Sequence variants of a minibinder against TusB

The target is the sulfurtransferase complex subunit TusB from Methanothermobacter: MGSVGFLVTKSPSELSFKTFLDLLDIWCEEYLKVYLISNGIYAAMEGNRYSHTIREISRTGNVFARKEDLMARGITREMLIDGVEVLEGLDRVVVDIMENLDMVFTF

The starting binder has 82 residues: QNRFYKEKNIIGVIFSGPSDAPVSQEKLRSLEEQFAIAFRRAKSSDKKARKEGAKAFKELLKKHGPNVSVATVVVKVLVLND

Backbone model:
């Protein structure tokens, strides 16, 4: 019944990303939201080592990549995993954290 | 105040409406052990153990997690047991 969110700032190459995936797997059959910001948006790119996992999540939950972070790195929509939603700004993320999610893990 | 932009390599947990009720050090040590056992089981190569560990971890969070002191313990478990 409760909703869990994951706010991910680290890229797939960083140590805490593995911790994120291990924790995420605990909720694998539940509704969840994943917000990829800063270097976390690299997890949204097709062809990364975990892209299969991210694609699976995007079919049963919501995976968001922040537009401003993508633009800063020259990443276009066609480079992203299908199902990843592009999110403008952080206002929706802040609202979700404060009002719509029971808990949020940050990496 | 808003801690979700904190520095690299720091794992955090934010709960909606957390309690700051005191929790004894004895209870915190017990919870740390329980969370650690559940987390390690959730990463087991054995499918049954993984399901049991995931269930136990989620139940501990539901029961104890909405508390500032317990949230700190959860972060410690995630850092030390991955």
């Amino acid at each position: 019944m409760g909703s869990v969110g994951f706010l991910v700032t680290k890229s797939p190459s960083e140590l805490s990303f593995k911790t994120f995936l291990d924790l995420l797997d605990i909720w694998c059959e539940e509704y969840l939201k994943v917000y990829l910001i800063s270097n976390g948006i690299y997890a949204a790119m097709e062809g990364n080592r975990y892209s299969h996992t991210i694609r699976e999540i995007s079919r049963t939950g919501n995976v968001f990549a922040r537009k401003e972070d993508l633009m800063a790195r020259g990443i276009t929509r066609e480079m992203l995993i299908d199902g990843v939603e592009v999110l403008e700004g952080l206002d929706r993320v802040v609202v979700d954290i404060m009002e719509n999610l029971d808990m949020v893990f940050t990496f | 105040q808003n801690r979700f932009y904190k520095e690299k390599n720091i794992i955090g947990v934010i709960f909606s409406g957390p309690s700051d009720a005191p929790v004894s050090q004895e209870k915190l040590r017990s919870l740390e052990e329980q969370f650690a056992i559940a987390f390690r089981r959730a990463k087991s190569s054995d499918k049954k153990a993984r399901k049991e560990g995931a269930k136990a971890f989620k139940e501990l969070l539901k029961k104890h997690g909405p508390n500032v002191s317990v949230a700190t313990v959860v972060v410690k478990v995630l850092v030390l047991n991955d």

The binder's second strand pairs with the target backbone from D102 to T106. Alongside it, the binder's helices cover a hydrophobic surface formed by target L23, I26, W27, M103 and F105, bordered by acidic D22, D25 and E30. All structures and binding effects described here are computed, not measured. Each step mutates the working design, the best sequence up to that point.

Step 1. G12Y with F57Y is predicted to bind far worse than the start. Binder G12 hydrogen-bonds to target T106, and F57 sits against target L23, I26 and W27. The variant has no reliable placement, so crowding of the strand and burial of a hydroxyl are only possible explanations.

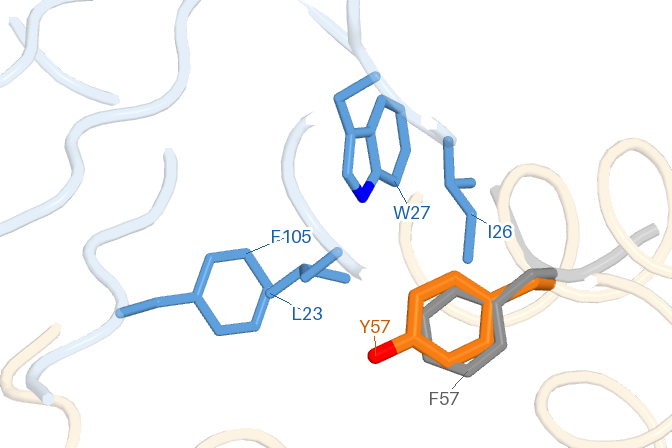
F57Y, with the old side chain in gray, the new in orange, and target L23, I26, W27 and F105 in blue. Here and below, any dashes link polar atoms that lie close in one sampled model; the text follows the consensus of the predictions, so the two can differ.

Step 2. I10G with S16R comes out far ahead in the prediction and becomes the working design. In a binder loop, G10 replaces a glancing contact with a backbone hydrogen bond to target K10. R16 keeps the strand pairing, adding a salt bridge to target D102 and a hydrogen bond to the target E99 backbone. A long cation plausibly suits this acidic spot, though either mutation may drive the gain.

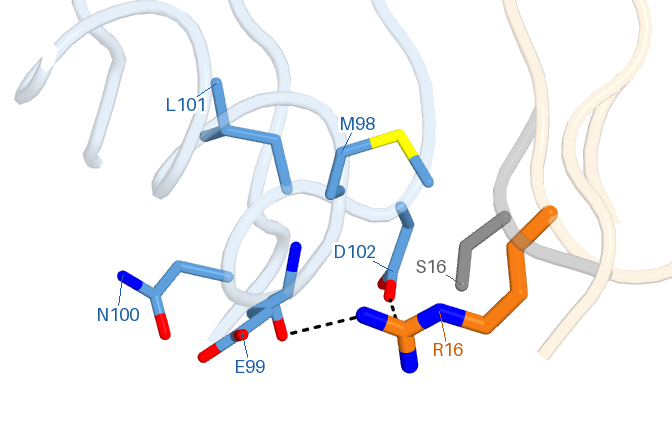
S16R beside target M98, E99, N100, L101 and D102.

Step 3. I11V with L78A falls behind in the prediction. On the binder strand, V11 retains target F107 and exchanges target S16 for T19. In the third helix, L78 reaches target T19, L23 and F105, whereas alanine reaches only L23, suggesting lost hydrophobic packing.

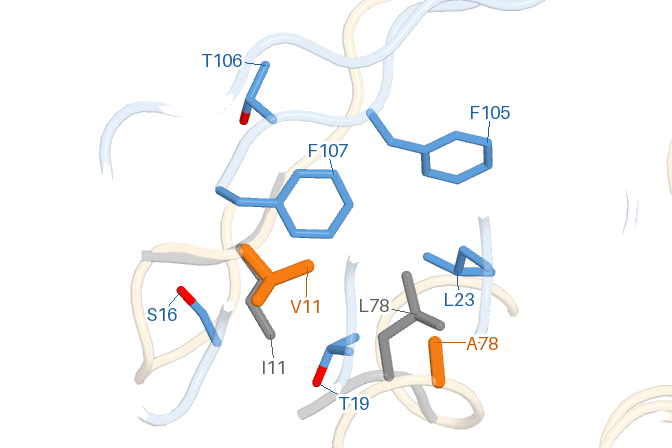
I11V and L78A with target S16, T19, L23, F105, T106 and F107.

Step 4. With I11L and K58W, predicted binding is much worse. L11 keeps target F107 but loses target S16. Tryptophan in the second helix spreads onto target V4, L23, C28 and F105 but gives up the lysine's salt bridge to target E30. The wider packing evidently does not offset the pair's costs.

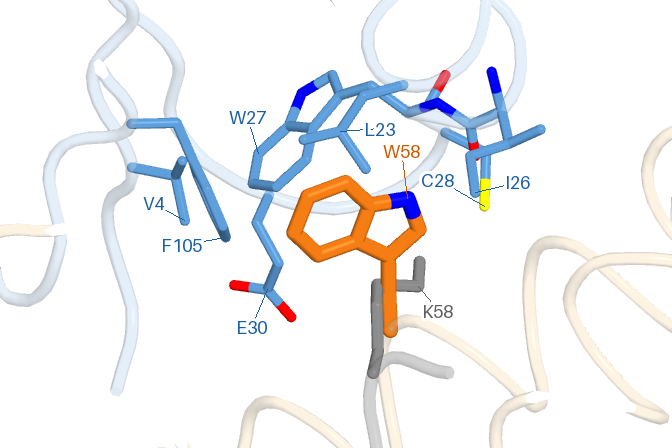
K58W among target V4, L23, I26, W27, C28, E30 and F105.

Step 5. A42W and K43R put the design far behind in the prediction. In the first helix, W42 extends from target I26 to D22 and D25, and R43 turns a contact with target D22 into a salt bridge. These apparent gains do not explain the result, although binder Y5, F39 and L78 lose contacts elsewhere.

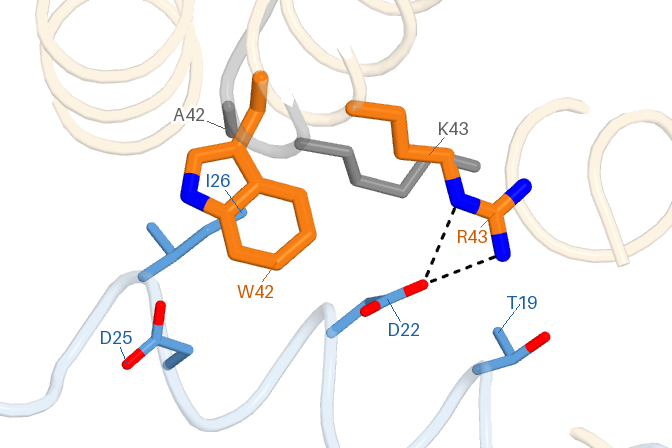
A42W and K43R facing target T19, D22, D25 and I26.

Step 6. R16E with L78I is predicted to bind worse. E16 preserves the backbone pairing but loses the arginine's links to target E99 and D102, placing an acid near acids. I78 keeps target L23 and F105 but no longer reaches T19. Either change could contribute.

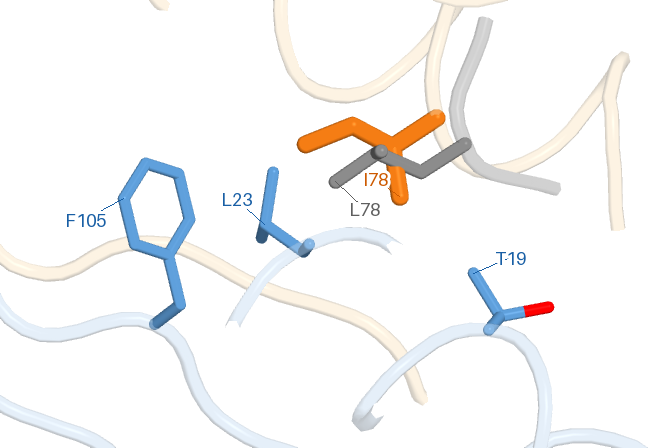
L78I near target T19, L23 and F105.

Step 7. For Y5L with G12H, the prediction is much worse binding. In the first strand, leucine cannot supply the tyrosine's hydrogen bond to target T106. H12 retains the glycine's backbone bonds, but binder R3 loses its hold on target I97, M98 and L101, suggesting a disturbed first strand.

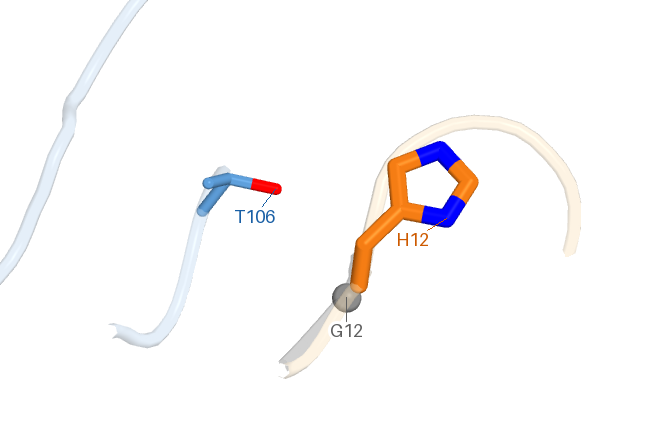
G12H opposite target T106.

Step 8. F15H with F39E comes out far behind in the prediction. Binder F15 rests on target M103, and F39 on target D22, L23 and I26. The variant cannot be positioned with confidence. Exchanging hydrophobic rings for polar groups, including an acid near target D22, is a likely cause.

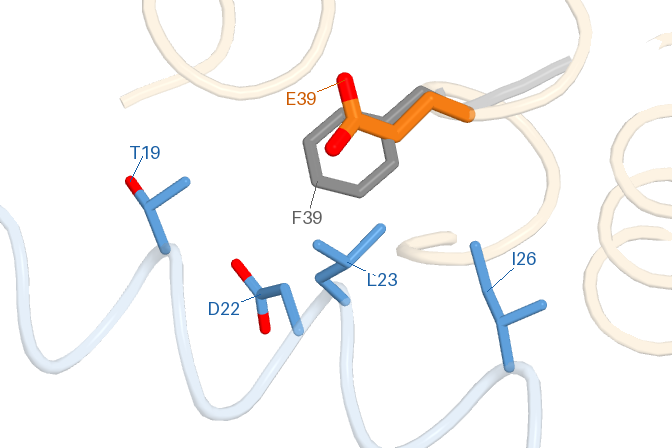
F39E overlaid on the working design's pose, with target T19, D22, L23 and I26.

Step 9. G12H with V13Y is predicted to bind far worse. H12 still pairs with target T106 and now leans on it, while Y13 covers target M103 and F105 as valine does. Binder Y5, G10 and I11 lose contacts, so the added bulk may displace neighboring residues.

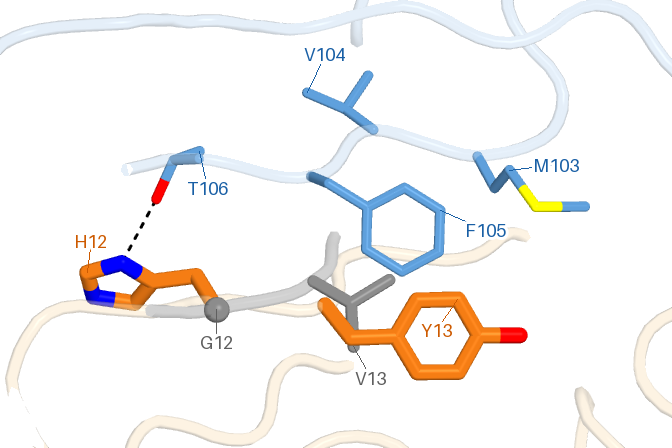
G12H and V13Y along target M103, V104, F105 and T106.

Step 10. I14W and N81S leave the prediction about level and are not retained. W14 keeps the backbone bond to target V104 and lies against that residue instead of target I97 and T106. Binder position 81 only grazes target T19 with either side chain.

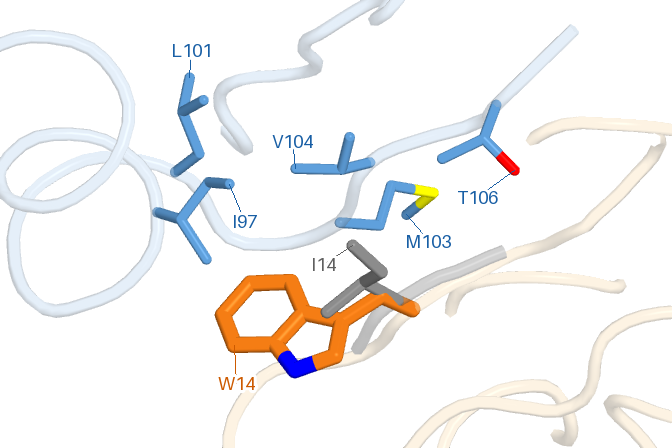
I14W with target I97, L101, M103, V104 and T106.

Step 11. K43E with F57R lands far behind in the prediction. Binder K43 lies against target D22, and F57 against target L23, I26 and W27. No dependable bound arrangement emerges for the variant; repulsion at 43 and a buried charge at 57 are both plausible reasons.

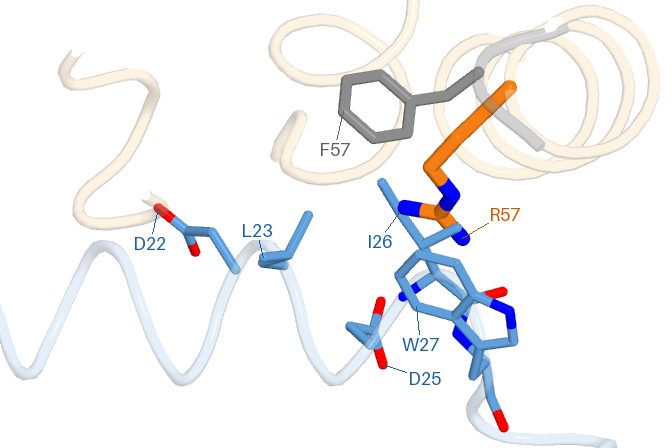
F57R overlaid on the working design's pose, with target D22, L23, D25, I26 and W27.

Step 12. I11V with F39Y makes little difference to predicted binding, and the working design stands. V11 again trades target S16 for T19. Y39 keeps target I26 but loses D22 and L23, perhaps offset by a new salt bridge from binder K43 to target D22. Tolerance of valine here suggests that L78A is the costlier mutation in step 3.

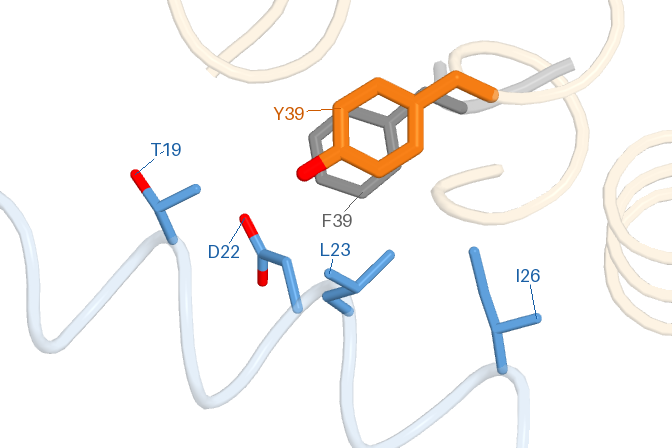
F39Y beside target T19, D22, L23 and I26.

Step 13. F15V with D82Q is predicted to bind better, and both are carried forward. V15 only brushes target M103, where phenylalanine packs. At the binder's terminus, Q82 gains contact with target L15 and hydrogen-bonds to the target S16 backbone instead of T19. Removing a negative charge near target D22 may help, as may new contacts from binder R16 to target E99, L101 and D102.

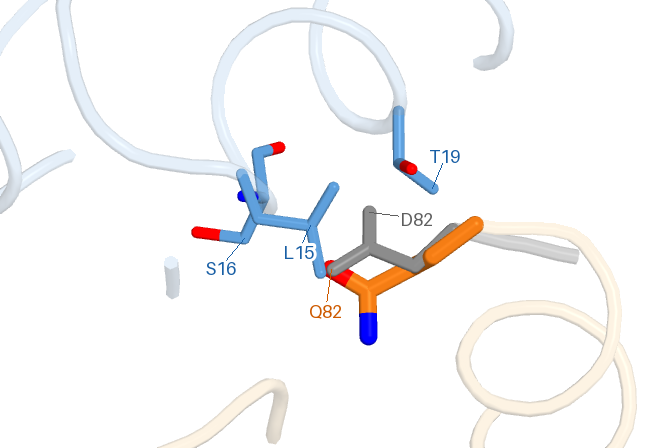
D82Q with target L15, S16 and T19.

Step 14. R3F and R50K come out ahead in the prediction and join the working design. Neither arginine holds a steady target contact at this stage. F3 lies on target I97 and M98, a hydrophobic patch suited to a ring, and K50 in the second helix forms a salt bridge with target D25. Their contributions cannot be separated.

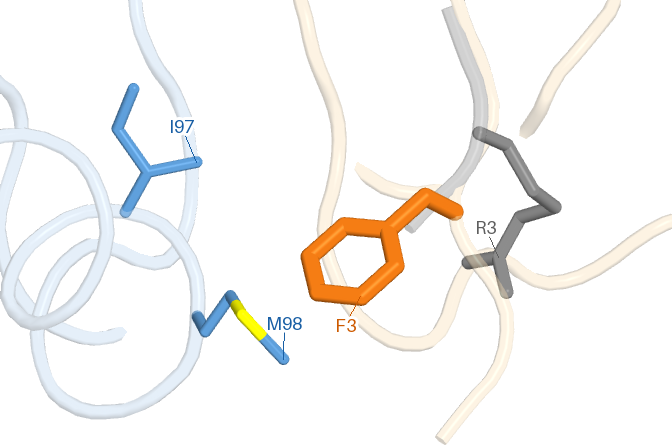
R3F next to target I97 and M98.

Step 15. With K62M and G65L, predicted binding is worse. M62 touches target M1 as lysine does, and L65 in a binder loop settles on target M103. Meanwhile, binder L61 loses target M103 and binder V74 loses target F105, so the new leucine may compete with existing packing.

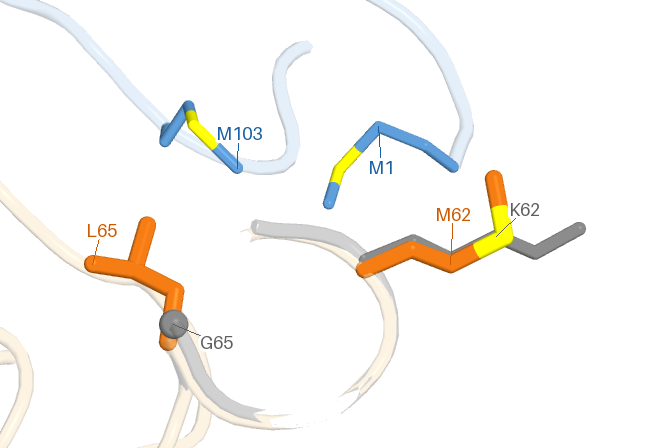
K62M and G65L near target M1 and M103.

Step 16. G10W with F57Y falls far behind in the prediction. Binder G10 bonds to target K10 and F57 covers target L23, I26 and W27, but the variant's placement is too uncertain to assign contacts. The similar result in step 1 casts suspicion on F57Y, although each variant also replaces a glycine with a large ring.

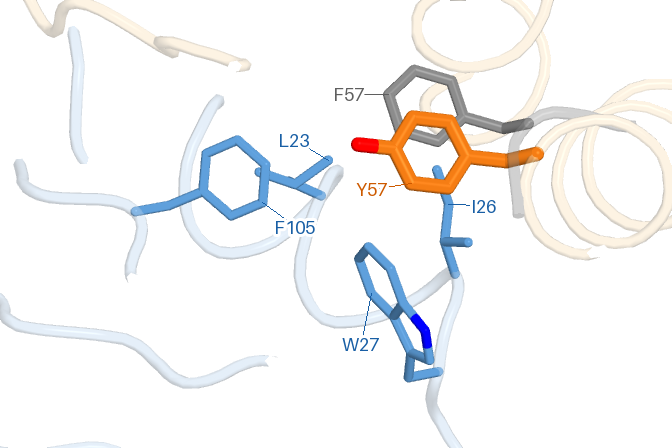
F57Y overlaid on the working design's pose, with target L23, I26, W27 and F105.

The best design comes from step 14, carries R3F, I10G, F15V, S16R, R50K and D82Q, and is predicted to bind far better than the start: QNFFYKEKNGIGVIVRGPSDAPVSQEKLRSLEEQFAIAFRRAKSSDKKAKKEGAKAFKELLKKHGPNVSVATVVVKVLVLNQ

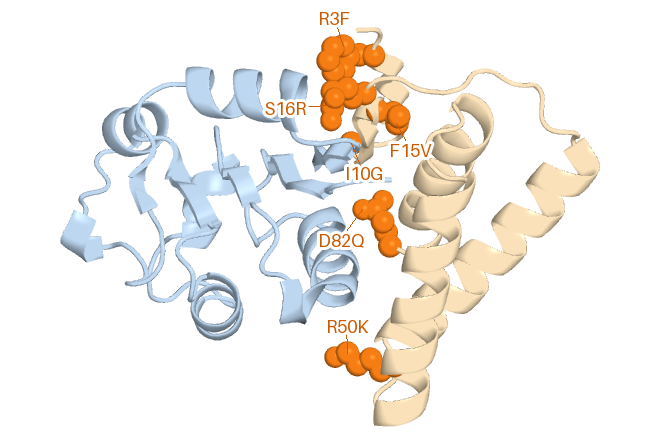
The final complex, with the target pale blue, the binder pale orange and side chains that differ from the start as orange spheres.

The predictions favor a binder that pairs its backbone at positions 12, 14 and 16 with target T106, V104 and D102, and keeps glycine at 10 and 12. They favor hydrophobic side chains over target L23, I26, W27, M103 and F105, supplied by binder V13, F39, F57, L61 and L78, with F3 covering target I97 and M98. Around this core, binder R16, K50 and K58 match the negative charges of target D102, D25 and E30, and a neutral amide suits position 82.

Binder positions 11, 14, 15, 39 and 81 tolerate some substitution. The predictions disfavor variants with bulky residues at 10, 12, 42, 58 or 65, a hydroxyl or charge at 57, alanine or isoleucine at 78, or acids at 16, 39 or 43. Because every step pairs mutations, these single-position preferences remain inferences.